Engineer: The target is a HutD family protein from Gammaproteobacteria, possibly just one domain of it: FNLMWKRELLQAELLHRPLVGSMFFFCEPGVAWALHLLAGQAQFGADSGLPALQAGDTAWLAAGERQRHALSGGGELLAIRVCAAGA

The starting binder is a nanobody: EVQLVESGGGLVQPGGSLRLSCAASGGYDYMSNWGWFRQAPGKEREFVAAIHKGPSNTAYADSVKGRFTISADNSKNTAYLQMNSLKPEDTAVYYCAKDRGNWDWDWGQGTLVTVSS

Here is the predicted structure of the unmutated complex.
């Protein structure tokens, strides 16, 4: 049953930050991000291939090859860094 | 470290207008991005407006769109918030913020805006 113990498989860090200008999120093997915009408006850089965020939207930045995602705008952001659990 | 000082707050009747200013001094600032946030008694601090470099260079909270306008004069290291059609719900301490990069921010001390009959 895949939902029984997420903490044993994944570690997550929740960050609550204002967004004023640009923030950068780095994905790599074993590192992903969930970004939730609480208020305001923001856009990803073209390299991310993601639509703009409005208040209430969530974006998933998948783990994979190393990639930088730029998010630019203004608002209030919840960022969740999700990592594969360490040894 | 950049120091931020807000001014222009006060008591105003509903439907009135105020203009807030935020002056930055000290430190070194590459980014030229500014934000306004506010905190009403008993509530969490909330986003009001931002002006930044990039596409669609301004952003506003839904509750203030069409009533508030953010602007900046970077030659004076100053940002402004023009607040029109004020409502009692706009009563709060208003804070100016600047990004420092690396997910860090400088904040002002705040200026009180009271909208009341």
């Amino acid at each position: 049953f895949n939902l029984m113990w997420k903490r044993e498989l994944l570690q997550a860090e929740l960050l609550h930050r204002p967004l004023v200008g640009s923030m950068f999120f780095f994905c790599e093997p074993g590192v992903a991000w969930a970004l939730h915009l609480l208020a305001g408006q923001a856009q990803f850089g073209a390299d991310s291939g993601l639509p703009a965020l409005q208040a209430g939207d969530t974006a998933w930045l998948a783990a994979g090859e190393r990639q930088r995602h730029a998010l630019s705008g203004g608002g209030e952001l919840l960022a969740i860094r999700v990592c594969a659990a360490g040894a | 470290e950049v120091q931020l000082v807000e001014s222009g707050g006060g008591l105003v009747q509903p439907g009135g207008s105020l203009r807030l200013s935020c002056a930055a001094s000290g430190g070194y600032d590459y980014m030229s991005n500014w934000g306004w946030f506010r905190q009403a008694p008993g509530k969490e601090r909330e986003f009001v407006a931002a002006i930044h470099k990039g596409p669609s260079n301004t952003a506003y909270a839904d509750s203030v769109k069409g009533r508030f306008t953010i602007s900046a004069d970077n030659s004076k290291n100053t940002a402004y918030l023009q607040m029109n059609s004020l409502k009692p719900e706009d009563t709060a301490v208003y804070y100016c913020a600047k990004d420092r990069g690396n997910w860090d921010w400088d904040w002002g001390q705040g200026t009180l805006v009271t909208v009341s009959s």

How does it sit?

Analyst: It lies against the target's strands. In CDR3, Trp103 rests on the target's Leu15, Met23, Phe25 and Trp33, and Trp105 on Pro18, Leu19 and Val20. The binder's Asn33, Phe37 and Trp107 also meet the stretch from Pro18 to Gly21. Its Phe47, His52 and Ala59 cover a glycine-rich patch around Gly40 and Gly74, and Tyr60 makes a backbone hydrogen bond to the target's Gln41. Numbering is sequential along each chain, with no antibody scheme. All structures and binding outcomes here are computed, not measured.

Engineer: With that design as the reference, how does a mutant with p.Ala50Pro, p.Pro55Ala and p.Ser56Thr in CDR2 rank?

Analyst: Far below it in predicted binding. Originally Ala50 grazes the target's Gly74, Pro55 grazes Gln43, and Ser56 has no lasting contact. The mutant has no reliable placement. Moving a proline could reshape the loop, but no one mutation can be blamed.

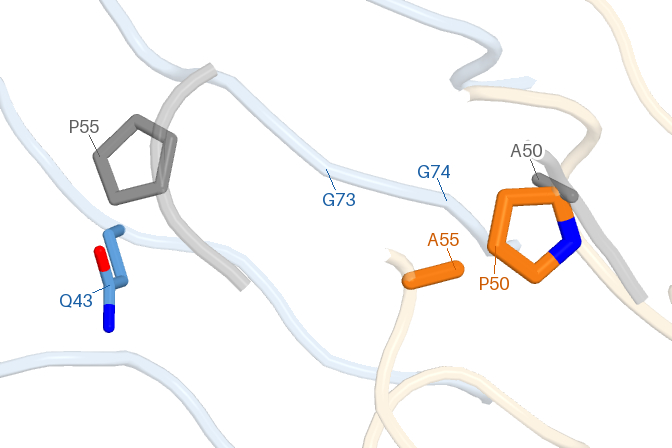
The p.Ala50Pro and p.Pro55Ala mutations overlaid on the reference pose near Gln43, Gly73 and Gly74, with old side chains gray, new ones orange and target residues blue. Only one of the repeated predictions is pictured each time, with dashes for its possible hydrogen bonds; only those that persist from model to model count as bonds in the text.

Engineer: Would p.Trp34Met, p.Gly35His and p.Ala59Leu together hold the target more firmly?

Analyst: No, far less firmly, the prediction says. CDR1 residues 34 and 35 start out brushing the target's Val20, while Ala59 sits against Gln41 and Gly74. Afterwards no dependable pose emerges. Two small residues grow at once, so crowding is plausible.

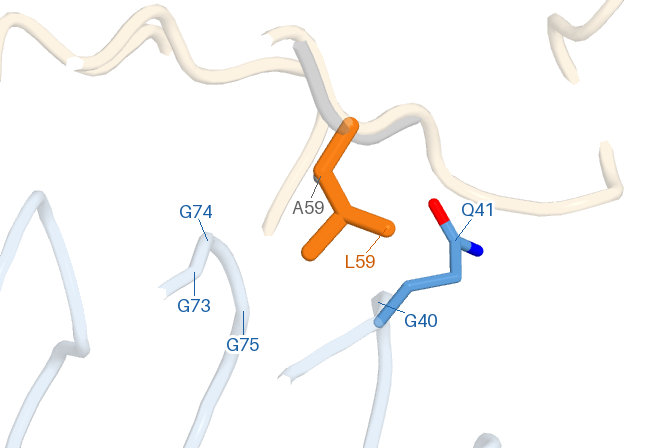
The p.Ala59Leu mutation overlaid on the reference pose near the target's Gln41 and Gly74.

Engineer: Does p.Gly35Tyr alone favour binding?

Analyst: It is predicted to disfavour it heavily. Glycine only skims the target's Val20, and with tyrosine the binding position becomes uncertain. There may be no room for a ring here.

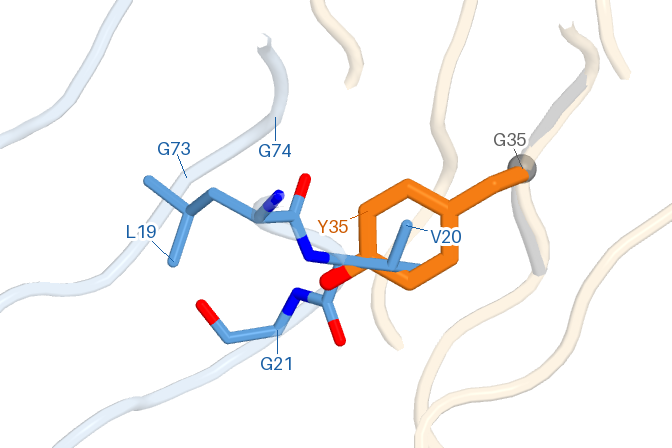
The p.Gly35Tyr mutation overlaid on the reference pose near the target's Leu19, Val20 and Gly21.

Engineer: Where does p.Asn33Ala in CDR1 rank?

Analyst: Above the reference in predicted binding, so it carries forward. Asparagine touches the target's Val20 and Gly21, alanine just Val20. Meanwhile the binder's Trp103 gains a hydrogen bond to the Phe24 backbone, and Trp105 gains one to the Val20 backbone and reaches Met23. A small nonpolar group may let CDR3 settle closer.

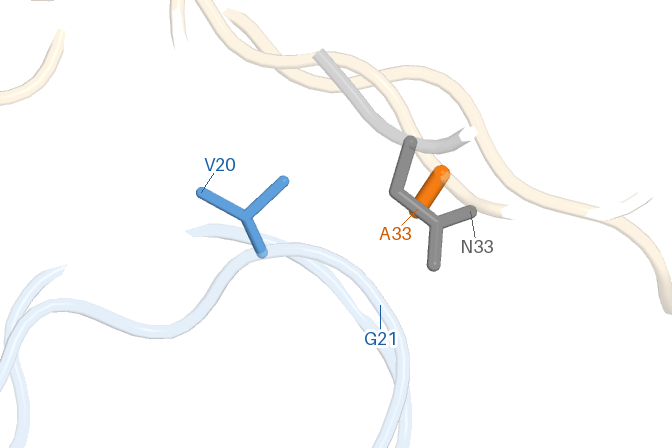
The p.Asn33Ala mutation beside the target's Val20 and Gly21.

Engineer: Would p.Trp103Phe tighten the hold?

Analyst: No, the modelled hold is much weaker. Tryptophan spans the target's Leu15, Arg17, Met23, Phe25 and Trp33 and bonds to the Phe24 backbone. Phenylalanine, smaller and without a ring NH, keeps only Met23. The binder's Trp105 picks up Leu19 but loses its bond to Val20. In this setting the smaller ring seems to seat poorly.

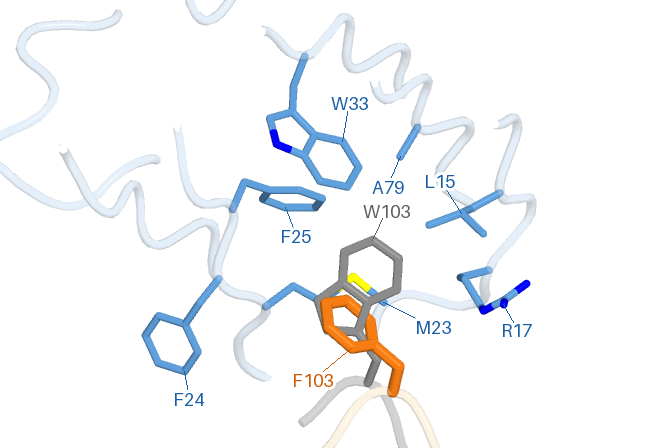
The p.Trp103Phe mutation among the target's Leu15, Met23, Phe24, Phe25 and Trp33.

Engineer: Does p.Gly35Val help or hurt?

Analyst: It hurts predicted binding badly. Glycine's faint contact with the target's Val20 gives way to a complex with no trustworthy pose. Since valine fares like tyrosine, the site may need glycine's minimal size or its backbone freedom.

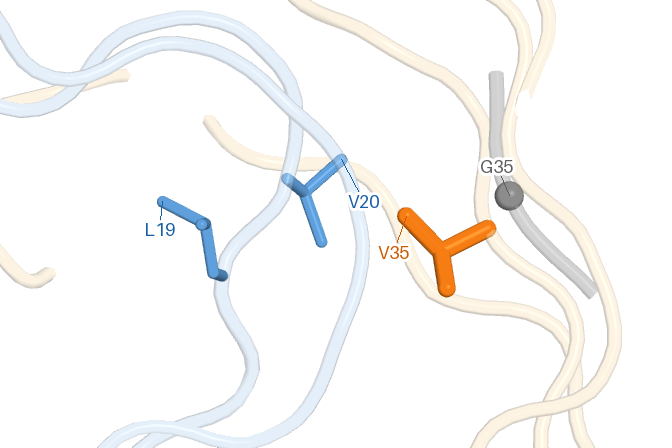
The p.Gly35Val mutation near the target's Leu19 and Val20.

Engineer: How does p.Asp99Ser in CDR3 compare?

Analyst: About level in the predictions, so the reference stays. Aspartate leans on the target's Val20, serine hardly reaches it, and the binder's Trp105 loses its bond to the Val20 backbone. The negative charge appears dispensable.

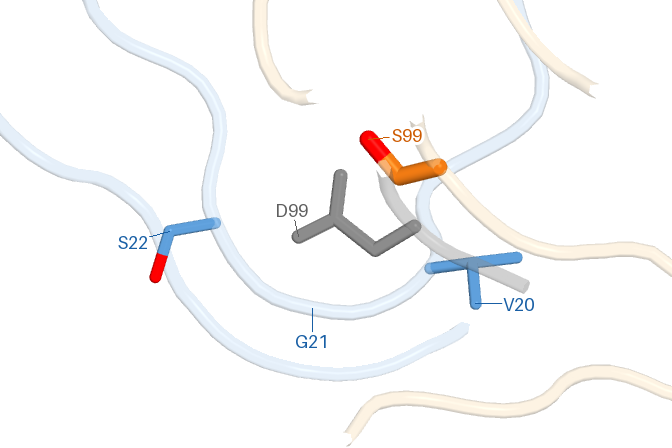
The p.Asp99Ser mutation near the target's Val20, Gly21 and Ser22.

Engineer: Would p.Ala33His give a firmer grip?

Analyst: No, a far weaker one is expected. Alanine fits against the target's Val20, whereas the histidine mutant cannot be placed with confidence. Its ring is probably too bulky for the spot.

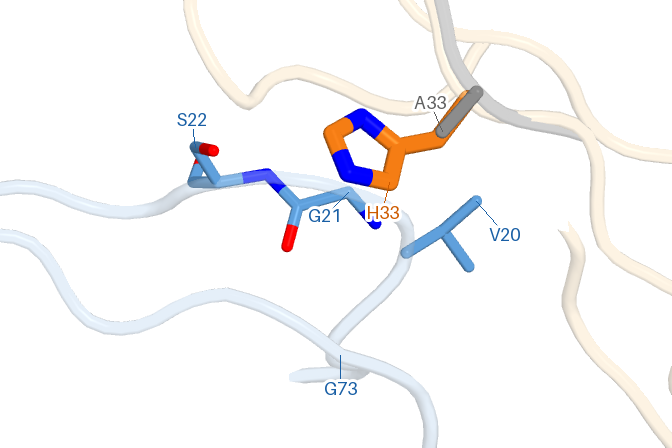
The p.Ala33His mutation overlaid on the reference pose near the target's Val20, Gly21 and Ser22.

Engineer: Is p.Trp103Glu favourable?

Analyst: It is unfavourable for computed binding. Glutamate keeps the target's Met23 and a bond to the Phe24 backbone, but gives up Leu15, Arg17, Phe25 and Trp33. A carboxylate seems a poor match for this largely nonpolar patch, though the retained bond may explain why it costs less than phenylalanine does.

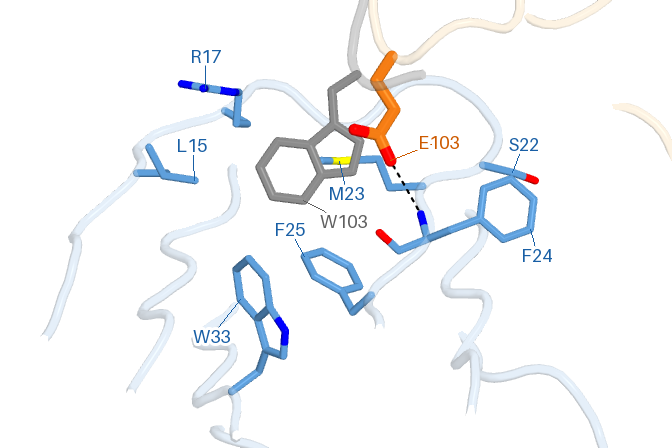
The p.Trp103Glu mutation near the target's Met23, Phe24 and Phe25.

Engineer: Where does p.Ala50Gly fall?

Analyst: Far below the reference in predicted binding. Alanine only brushes the target's Gly73 and Gly74, yet with glycine no convincing pose remains. Such light contacts don't explain the loss. The methyl group may help steady the binder itself.

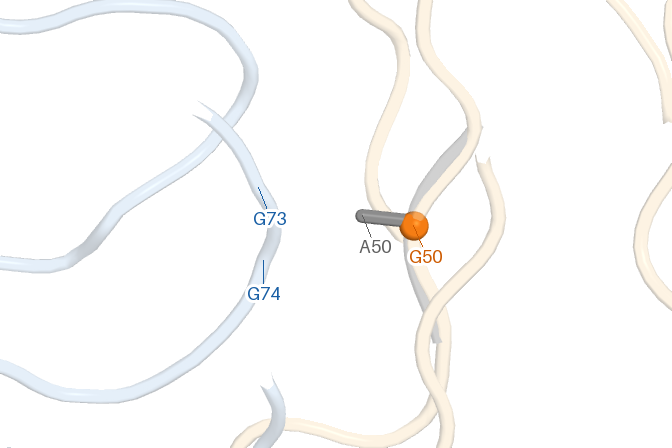
The p.Ala50Gly mutation overlaid on the reference pose near the target's Gly73 and Gly74.

Engineer: Would the binder hold on more firmly with p.Trp105Tyr?

Analyst: Yes, the predicted hold is firmer, and this becomes the reference. Tryptophan touches the target's Arg17, Pro18, Val20 and Met23 and bonds to the Val20 backbone. Tyrosine lies against Pro18 and Val20 and hydrogen-bonds to the backbone of both. That closer match to the strand may outweigh its smaller footprint and the loss of Trp103's bond to Phe24.

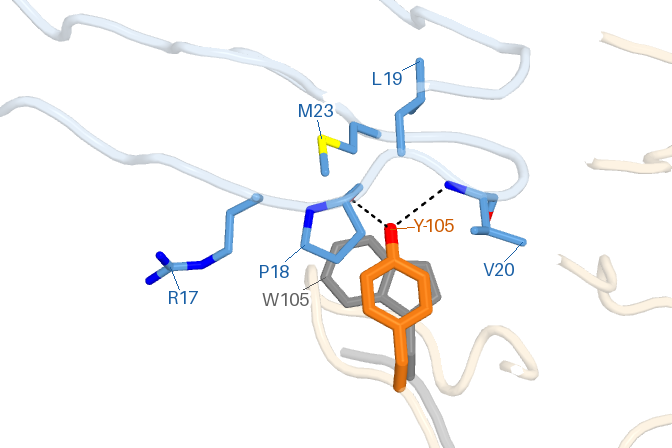
The p.Trp105Tyr mutation beside the target's Pro18, Leu19 and Val20.

Engineer: Do p.Trp34Leu, p.Ser56Gly and p.Ala59Gly together favour binding?

Analyst: They disfavour it in the predictions. Residue 34 grazes the target's Val20 either way, and residue 56 loses a faint contact with Gln43. Ala59 rests on Gln41 and Gly74, whereas glycine just skims Gln41. That lost packing is a candidate cause, though the mutations can't be separated.

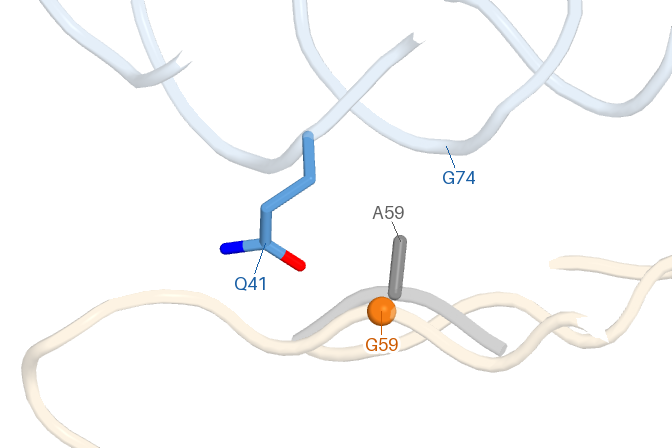
The p.Ala59Gly mutation near the target's Gln41 and Gly74.

Engineer: How does p.Ala33Ile rank?

Analyst: Far below the reference for predicted binding. Isoleucine keeps the target's Val20 and adds Gly21, but the binder's His52 comes off Gly73. Asparagine, histidine and isoleucine all trail alanine, suggesting that bulk here props the surfaces apart.

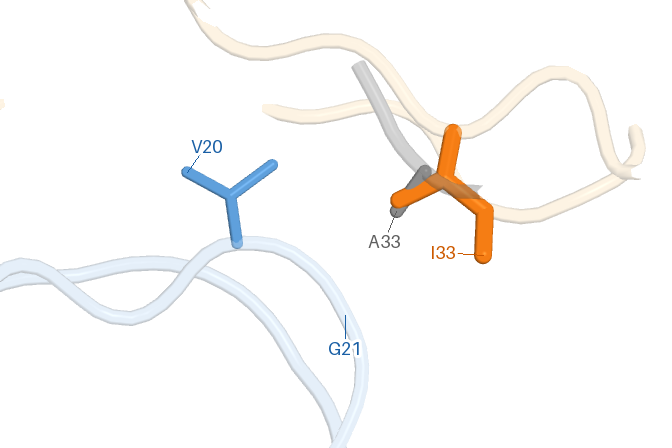
The p.Ala33Ile mutation beside the target's Val20 and Gly21.

Engineer: Would p.Ala59Thr, p.Trp103Ile and p.Tyr105Ile strengthen the hold?

Analyst: No, they are expected to weaken it greatly. Thr59 adds the target's Gly40 to its contacts, but Ile103 abandons the nonpolar patch and only grazes Arg17. Ile105 touches Arg17 and Val20 without tyrosine's backbone bonds. Elsewhere the binder's Asp99 settles on Val20, and Phe47 leaves Ala39. Losing both aromatic rings is a likely cause, though it isn't isolated.

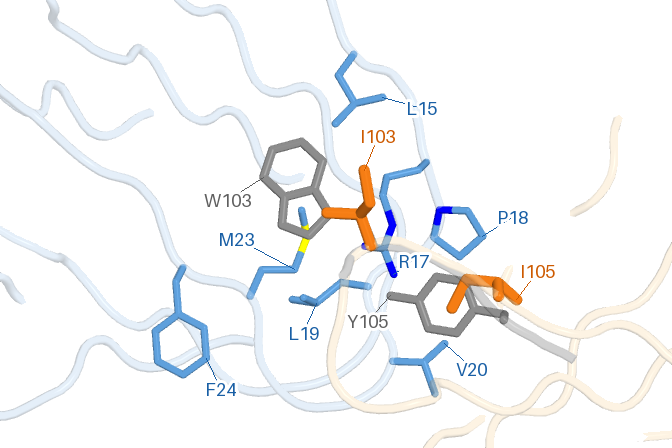
The p.Trp103Ile and p.Tyr105Ile mutations near the target's Arg17, Pro18, Val20 and Met23.

Engineer: Do p.Trp34Met, p.Asp99Lys and p.Trp103Phe together help or hurt?

Analyst: They help predicted binding, and all carry forward. Residue 34 still just brushes the target's Val20. Lys99 bonds to the Ser22 backbone, which aspartate only skims. Phe103 gives up Trp33 but retains Leu15, Arg17, Met23 and Phe25, adding a backbone hydrogen bond to Arg17. The binder's Asn102 now lies against Phe24 and bonds to its backbone. Phenylalanine fares badly in the earlier mutant, so its fit seems to depend on its surroundings, which now include Tyr105. No single mutation gets the credit.

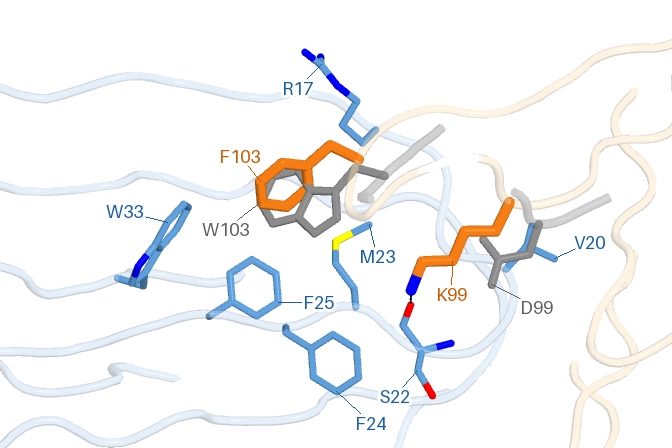
The p.Trp103Phe and p.Asp99Lys mutations near the target's Arg17, Ser22, Met23 and Phe25.

Engineer: And how does p.Lys99Ala rank?

Analyst: Level in predicted binding, leaving the reference unchanged. The bond to the target's Ser22 disappears, and alanine only grazes Val20. So neither that bond nor the positive charge seems necessary.

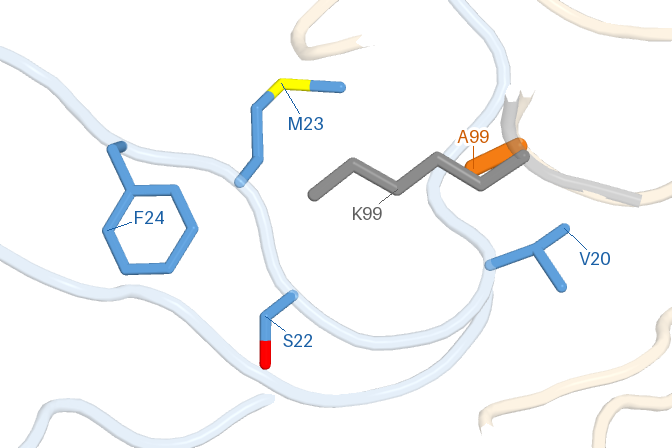
The p.Lys99Ala mutation near the target's Val20 and Ser22.

Engineer: Which design is best overall?

Analyst: The one carrying p.Asn33Ala, p.Trp34Met, p.Asp99Lys, p.Trp103Phe and p.Trp105Tyr. It is predicted to bind far better than the start, with a confidently modelled interface: EVQLVESGGGLVQPGGSLRLSCAASGGYDYMSAMGWFRQAPGKEREFVAAIHKGPSNTAYADSVKGRFTISADNSKNTAYLQMNSLKPEDTAVYYCAKKRGNFDYDWGQGTLVTVSS

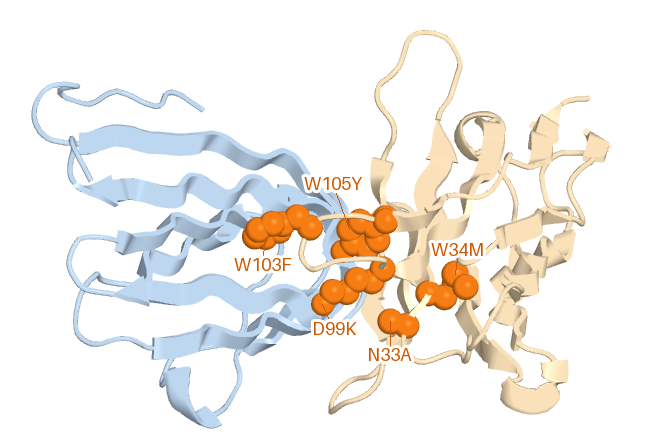
The whole final complex, with the target pale blue, the binder pale orange and side chains that differ from the start as orange spheres.

Engineer: What does this target want from a binder?

Analyst: The predictions favour aromatic packing on its strands, combined with hydrogen bonds to their backbone. Binder position 103 suits a ring over Leu15, Arg17, Met23 and Phe25, either tryptophan or, with the right neighbours, phenylalanine. Position 105 favours tyrosine against Pro18 and Val20, while Asn102 engages Phe24. The framework's Phe37 and Trp107 flank Pro18, and Phe47, His52, Ala59 and Tyr60 meet the region around Gln41 and Gly74, though of these only Ala59 is varied, and never alone.

Small residues are favoured around the rings: alanine at 33, glycine at 35 and alanine at 50. Position 99 is forgiving. The predictions argue against added bulk at 33 or 35, glycine at 50, glutamate at 103, and replacing both CDR3 rings with isoleucine.